# A nanobody interface on a DUF5655 domain-containing protein

The target was a DUF5655 domain-containing protein from Nitrososphaerota, and the sequence used may represent a single domain of it. The site was a helical surface on which hydrophobic side chains lay among charged and polar ones.

Target sequence: MNKFGFLTDKANISFESHLVNLGKDIEILLVNLREFVLSLGDNVIEEVRPHRIVYAKSLTFRYFLDIYPKNNDLIIGIRKNRKDPTKEYVVSNTQEIQSIEPEIKEAYESI

Starting nanobody sequence: DVQLVESGGGLVQPGGSLRLSCAASESISGWRLIAWYRQGPGEQRELVAVITRSGYTIYADSVKGRFTISRDNAKNMVYLLMSNLRPEDTAVYYCNRLNSGPWGQGTQVTVSS

Predicted complex (target, then binder):
């Protein structure tokens, strides 16, 4: 039996918990990016963790995106496949989010 | 480009209320972020409130608890309900998609005794 899944009270951490102490600019960036990622498809799974938000496809449980909210920016990790290293971006404004959206979409499609 | 037409502004006493409306030229149901901005005399345009497609809202600290943004996708309308208005809220108010142009003419709100 896997004790991790059954013996720990791993609470469902709300997405909103990552918004509590963010500056308004970063809060807007995070919710804007979230809306984009969730729009990629009905099979997107959002998994909220204490320090990051992770996105996967349902059925395969393959992770293609990590978001680490920080005080002045977001750190975004993109995975196109399991063999390549995660590519990281640091973004602090809407234009930078827009510039990486095609790469996020590619990762979603290829993972 | 999308056309957004603001209305509902006017002269109001401190403590009063107004509801601003924003009519869109196309369906807003797919828009990720819609915002109200304002520009006071001699000031830069500033963000007032944001609403997401899923209904999450963000407010500038200066208006939090007094203003309410909402959207009606069926009517292609975005609203800003302003209550407990203060002279500092005097501005031209604009709606737009976040970080999008062009801007409409806006609607003037003047809070004065």
């Amino acid at each position: 039996m896997n004790k991790f899944g059954f013996l720990t009270d791993k609470a469902n951490i709300s997405f909103e918990s990552h918004l509590v102490n963010l500056g308004k600019d970063i809060e807007i960036l995070l919710v804007n990016l979230r809306e984009f990622v969730l729009s990629l498809g009905d099979n997107v799974i959002e998994e909220v963790r204490p320090h990051r938000i992770v996105y996967a496809k349902s059925l395969t449980f393959r992770y293609f995106l990590d978001i680490y909210p920080k005080n002045n920016d977001l750190i975004i990790g993109i995975r196109k496949n399991r063999k390549d290293p995660t590519k990281e971006y640091v973004v602090s404004n809407t234009q930078e989010i827009q510039s990486i959206e095609p790469e996020i979409k590619e990762a979603y499609e290829s993972i | 480009d999308v056309q957004l037409v603001e209305s509902g502004g006017g002269l109001v006493q401190p403590g009063g209320s107004l509801r601003l409306s924003c009519a869109a030229s196309e369906s807003i149901s797919g828009w990720r972020l819609i915002a109200w901005y304002r520009q006071g005399p001699g000031e830069q345009r500033e963000l007032v409130a944001v609403i997401t497609r899923s209904g999450y809202t963000i407010y500038a600290d200066s208006v939090k608890g007094r203003f309410t943004i909402s959207r009606d996708n069926a009517k292609n309308m975005v609203y800003l309900l302003m209550s407990n208005l203060r002279p500092e809220d005097t501005a031209v108010y604009y709606c737009n998609r976040l970080n999008s142009g062009p801007w409409g003419q806006g609607t003037q709100v003047t809070v004065s005794s």

All structures and binding effects described here were predicted by computation, and none was measured in a laboratory. Each variant was made from the best design at that point, called the reference, and compared with it. Target residues are identified as such, and all others belong to the nanobody.

In the starting model, T52, R53 and S54 of the CDR2 loop converged on target E35, while V50, Y56 and I58 covered a patch containing target L19, E27, I28 and V31. CDR1 contributed R32 and L33, CDR3 contributed L98 and N99, and framework D61 formed a salt bridge with target K24.

## The CDR1 and CDR2 contacts around target E35

The combination of R32N, R53N and Y56F was predicted to destabilize the complex. R32 had rested against target E35 and F36 and paired with target E101, while R53 had bound both the carboxylate and the backbone of target E35. Asparagine could preserve neither salt bridge, and phenylalanine lacked the hydroxyl for the hydrogen bond from Y56 to target E27. Any of these differences could have mattered, since the variant yielded no reliable pose.

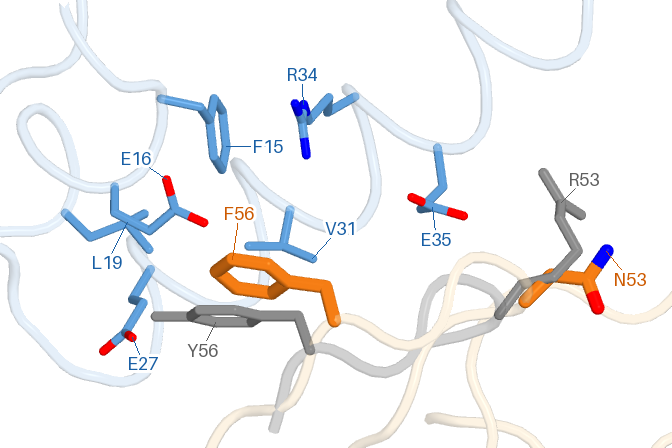
Y56F and R53N are shown near target E27, V31 and E35, with old side chains in gray, new ones in orange and target residues in blue. Only one of the repeated predictions is pictured each time, with dashes for its possible hydrogen bonds; the text counts only contacts that most of the models share.

L33S, T52R and Y59D together produced a large predicted loss. L33 had lain against target N32, T52 had touched target V31 and hydrogen-bonded to target E35, and Y59 had grazed target K24. The new contacts could not be established, but serine offered less packing surface, and arginine may have been too long for the space threonine had occupied.

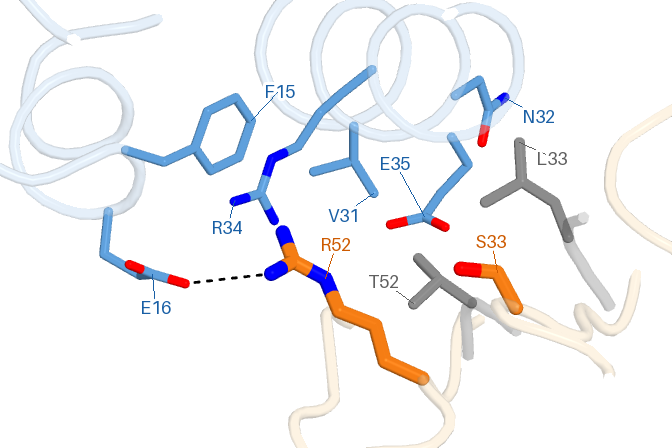
T52R and L33S are shown with target V31, N32 and E35.

With R32Y and I58E, predicted binding was much weaker, and the arrangement of the partners was uncertain. Tyrosine removed the charge that had paired with target E101. Glutamate placed an acid where I58 had met target E27 and I28, plausibly exchanging nonpolar contact for charge repulsion.

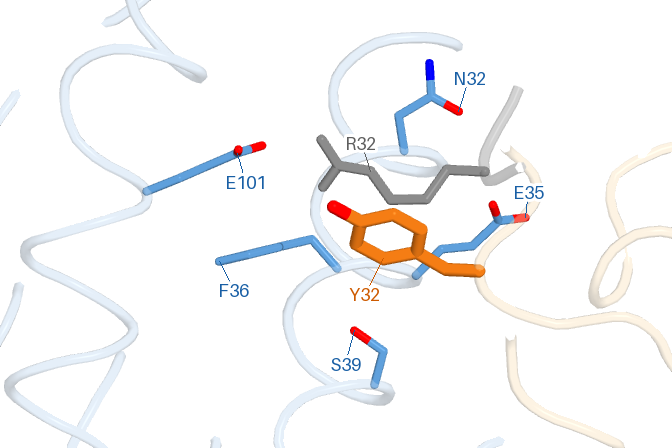
R32Y is shown beside target E35, F36 and E101.

The variant carrying R53A, Y56I and N99L was predicted to stabilize the complex and became the reference. A53 gave up the arginine's bonds to target E35 and only brushed it. I56 lay against target E16, whereas tyrosine had reached target L19, E27 and V31, and L99 kept contact with target T94 without the former hydrogen bond. Elsewhere, the D61 salt bridge disappeared, but S54 gained a hydrogen bond to target R34 and a backbone hydrogen bond to target E35, and R32 bonded to target N32. Smaller side chains may have let CDR2 settle more favorably, although no single change could be credited.

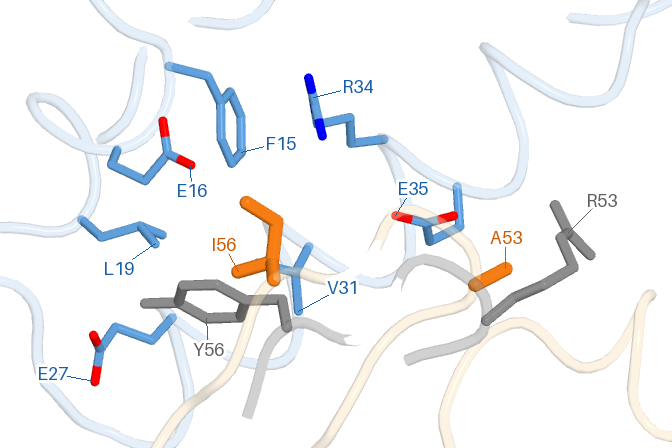
Y56I and R53A are shown among target E16, E27, R34 and E35.

## Position 32 and the surrounding loops

Predicted affinity fell sharply with R32L and I56H. Leucine could reproduce neither the arginine's hydrogen bond to target N32 nor its salt bridge to target E101, and histidine put a polar ring where isoleucine had met target E16. Without a dependable model of the complex, both remained possible causes.

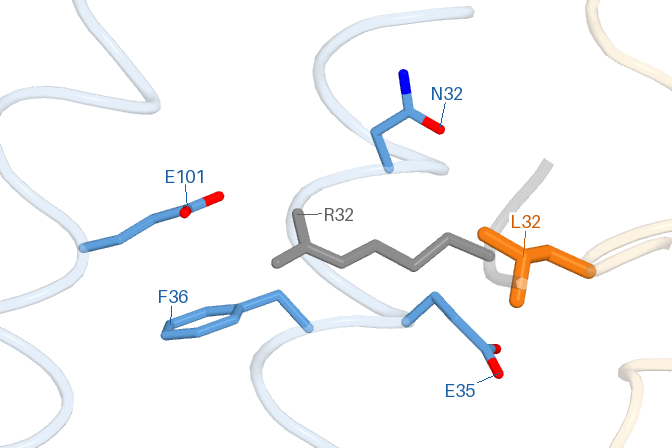
R32L is shown with target N32, F36 and E101.

R32W, S54R and L98F were predicted to be severely damaging as a set, and no clear binding orientation emerged. L98 had made only marginal contact with target I28, but S54 had hydrogen-bonded to target R34 and E35. Arginine there may have crowded the loop and repelled target R34, while tryptophan at position 32 forfeited the pairing with target E101.

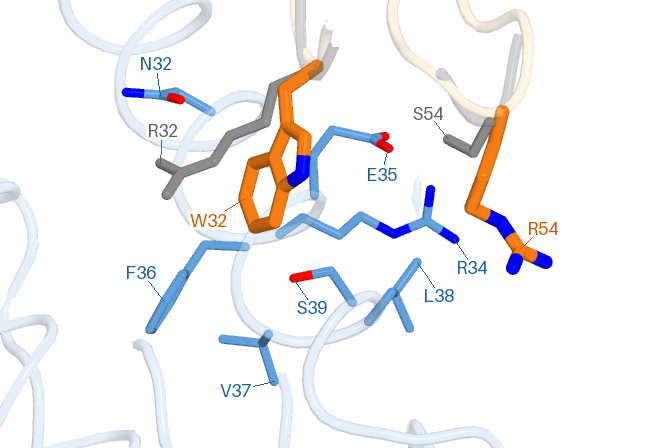
R32W and S54R are laid onto the reference pose near target R34, E35 and F36.

A large predicted loss followed R32Q and L98T. Glutamine could in principle still hydrogen-bond to target N32, but it carried no charge to complement target E101. Threonine shortened a side chain that had scarcely reached target I28. The nanobody could not be placed with confidence, so these explanations stayed tentative.

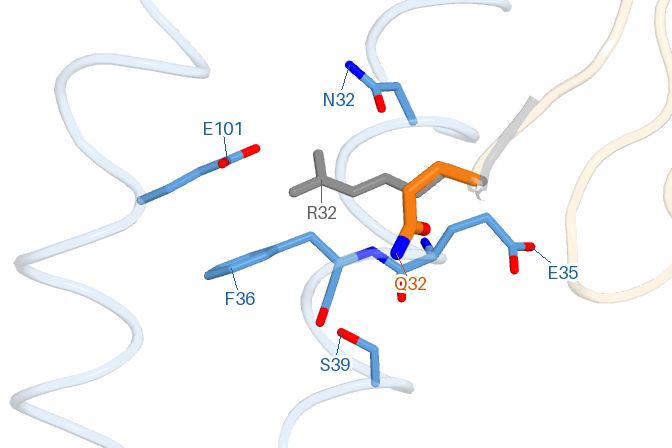
R32Q is superimposed on the reference pose beside target N32, F36 and E101.

Pairing T52P with L99G was predicted to destabilize the complex greatly. P52 still rested on target V31 and E35 but lost the hydrogen bond to the latter, as proline has neither a hydroxyl nor a backbone amide hydrogen. G99 made no persistent contact in place of the leucine on target T94. I56 gained contact with target F15, and I58 lost contact with target K24. The result suggested that the hydrogen bond, the CDR3 packing or both had been valuable.

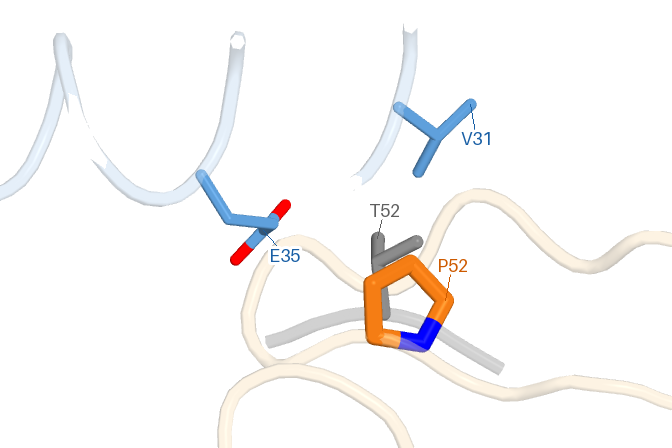
T52P is shown against target V31 and E35.

S54G with I56L gave weaker predicted binding. G54 retained the backbone hydrogen bond to target E35 but lost the serine's other bonds to target R34 and E35. L56 touched target F15 as well as target E16, and L47 came against target I28. The added nonpolar contact apparently did not compensate for the missing hydroxyl, although leucine's different shape might also have carried a cost.

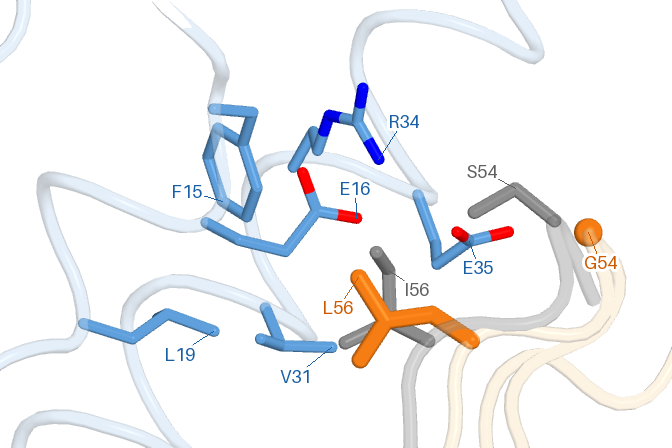
I56L and S54G are shown with target F15, E16, R34 and E35.

When R32K, L33I and L99F were combined, predicted affinity dropped steeply and the pose became unreliable. The original residues had engaged target N32, E35, F36, T94 and E101. Lysine kept the positive charge and the other replacements remained hydrophobic, which suggested that shape or hydrogen-bonding geometry mattered at one or more of these positions.

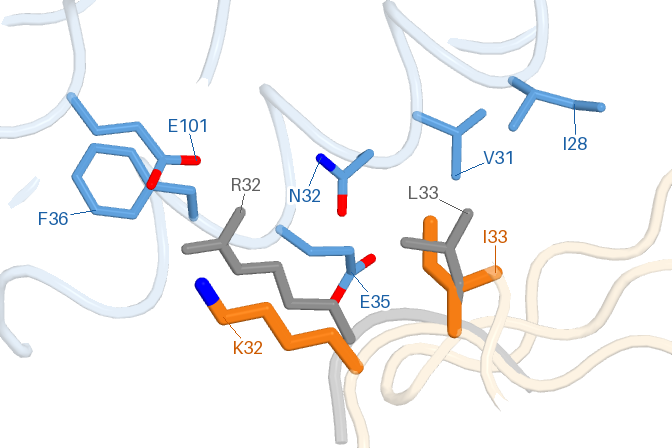
R32K and L33I are shown near target N32, F36 and E101.

R32D and I56N were predicted to be strongly damaging. Aspartate reversed the charge that had faced target E35 and E101, making repulsion plausible, and asparagine replaced the nonpolar side chain lying on target E16. No trustworthy structure was available to distinguish these effects.

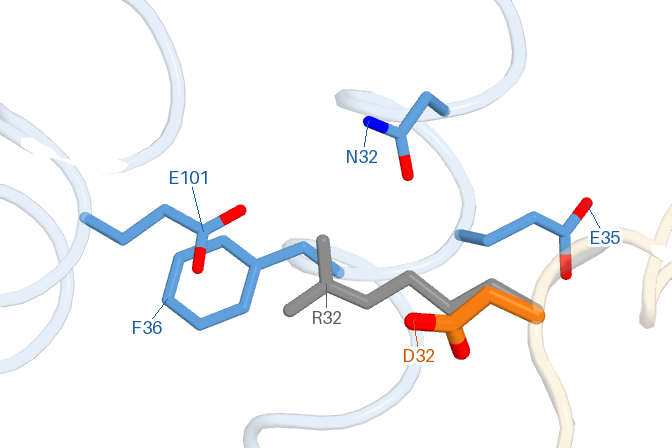
R32D is overlaid on the reference pose with target E35, F36 and E101.

## The loops along target I28, N32 and E35

Y59P, L98Y and S100G brought a predicted gain and were carried forward. Where leucine had only skimmed target I28, Y98 packed against it and hydrogen-bonded to target D25, a pairing suited to a ring tipped with a hydroxyl. P59 preserved the backbone hydrogen bond to target K24, and position 100 had no lasting contact before or after. New contacts joined R32 to the backbone of target N32, L33 to target I28, and I56 to target V31. Meanwhile, R32 lost its packing on target E35, T52 its packing on target V31, and S54 its bond to target R34. Tyrosine offered the most visible explanation, but proline and glycine could also have reshaped the loops.

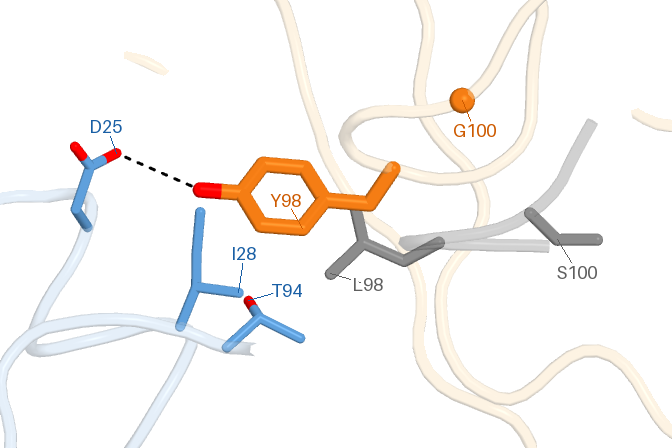
L98Y and S100G are shown with target D25, I28 and T94.

R32H together with T52S was predicted to be advantageous, and this variant became the reference. H32 lay against target E35 and F36, replacing the arginine's hydrogen bonds to target N32 and its salt bridge to target E101. That bridge was therefore dispensable in this setting, perhaps because a compact polar ring suited the neighboring acidic and aromatic residues. S52 kept threonine's hydroxyl and both its packing and hydrogen bond with target E35. S54 regained its bond to target R34, I56 met target E16 and I58 met target K24, while L33 withdrew from target I28. The contributions of the two changes could not be separated.

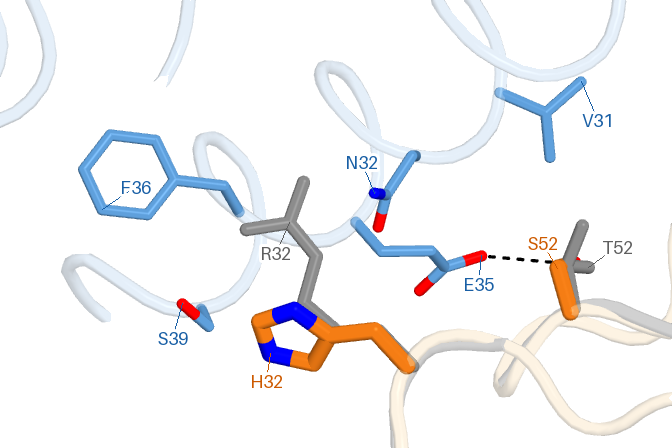
R32H and T52S are shown near target N32, E35 and F36, with the old binder laid onto the new pose.

Predicted binding became far weaker with L33Y, I56L and Y98N. In the reference, L33 had contacted target N32, I56 had covered target F15, E16 and V31, and Y98 had leaned on target I28. Although the variant's geometry was unresolved, tyrosine may have crowded position 33, and asparagine offered little surface for the target isoleucine.

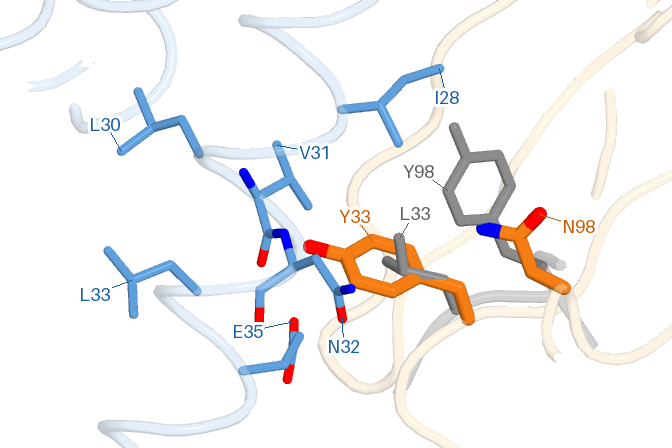
L33Y and Y98N are placed on the reference pose beside target I28, V31 and N32.

The changes L33M, S52T and Y98V led to a large predicted loss, with no convincing pose. Threonine had bonded to target E35 in earlier references, so its return was not an obvious explanation by itself. A more flexible methionine against target N32, or a valine too short to reach target I28, might have contributed.

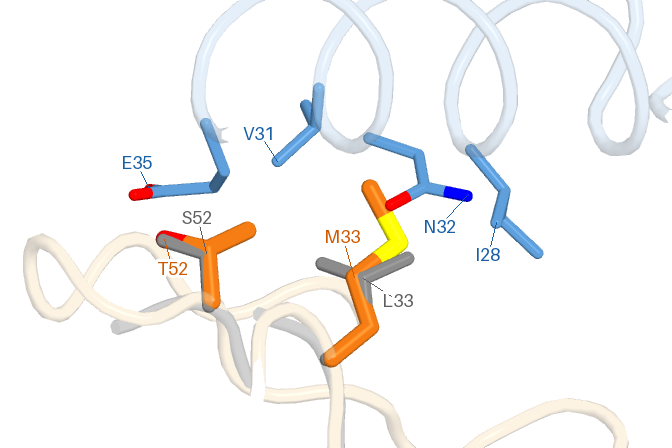
L33M and S52T are overlaid on the reference pose near target V31, N32 and E35.

L33V, S52R and P59Q were predicted to destabilize the complex severely. Valine shortened the side chain facing target N32, arginine replaced the small hydrogen-bond donor at target E35, and glutamine removed proline's constraint on the backbone that bonded to target K24. The new contacts were uncertain, but the result echoed the T52R variant and suggested that a complementary charge could not offset excess bulk at position 52.

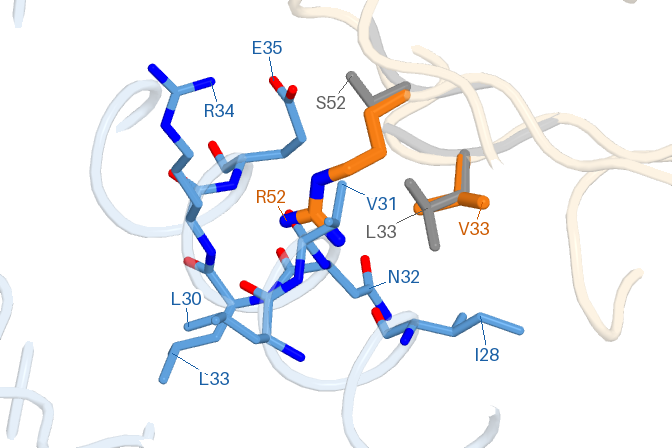
S52R and L33V are superimposed on the reference pose with target N32, R34 and E35.

With S54G, I56V and P59L, predicted affinity fell far below that of the reference. Glycine again removed the hydroxyl serving target R34 and E35, and valine offered less surface to target F15, E16 and V31. Leucine may have altered the backbone near target K24, although the complex was too poorly defined to show which effect dominated.

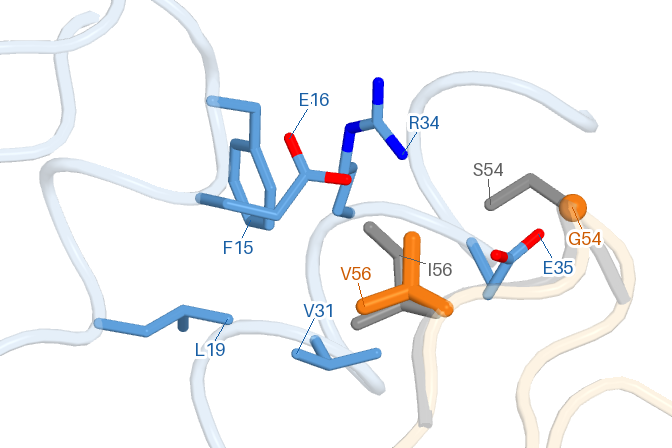
I56V and S54G are laid onto the reference pose among target F15, E16, R34 and E35.

## The interface as a whole

The best design overall was the variant that introduced R32H and T52S. It also carried R53A, Y56I, Y59P, L98Y, N99L and S100G, and its predicted binding was much stronger than that of the starting nanobody.

Final nanobody sequence: DVQLVESGGGLVQPGGSLRLSCAASESISGWHLIAWYRQGPGEQRELVAVISASGITIPADSVKGRFTISRDNAKNMVYLLMSNLRPEDTAVYYCNRYLGGPWGQGTQVTVSS

Its interface was modelled with confidence. The salt bridge from D61 to target K24 was present again, whereas Y98 contacted target I28 without the earlier hydrogen bond to target D25.

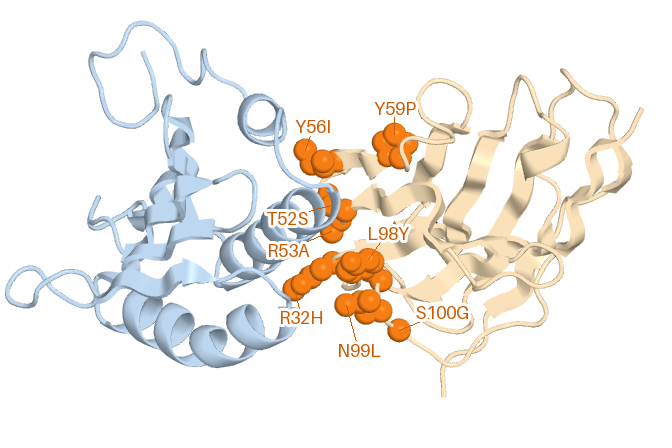
The final complex is shown with the target in pale blue, the nanobody in pale orange and the side chains that differ from the start as orange spheres.

The predictions favored small hydroxyl-bearing residues at positions 52 and 54 to engage target E35 and R34, with alanine sufficient between them. Beside this polar center, they favored nonpolar packing by V50, I56 and I58 across the patch around target F15, I28 and V31. H32 on target E35 and F36, L33 on target N32, Y98 on target I28 and L99 on target T94 extended the interface, while D61 and the P59 backbone held target K24.

The predictions disfavored variants with arginine or no hydroxyl at position 52 or 54, an acid at 32 or 58, a smaller residue at 98, or any tested replacement of L33. Among the replacements at position 32, only histidine appeared in an improved variant. Because every change was made alongside others, these preferences remained inferences from combinations. Taken together, they favored close fit and short side chains able to hydrogen-bond over long, charged side chains that merely complemented the target's acids.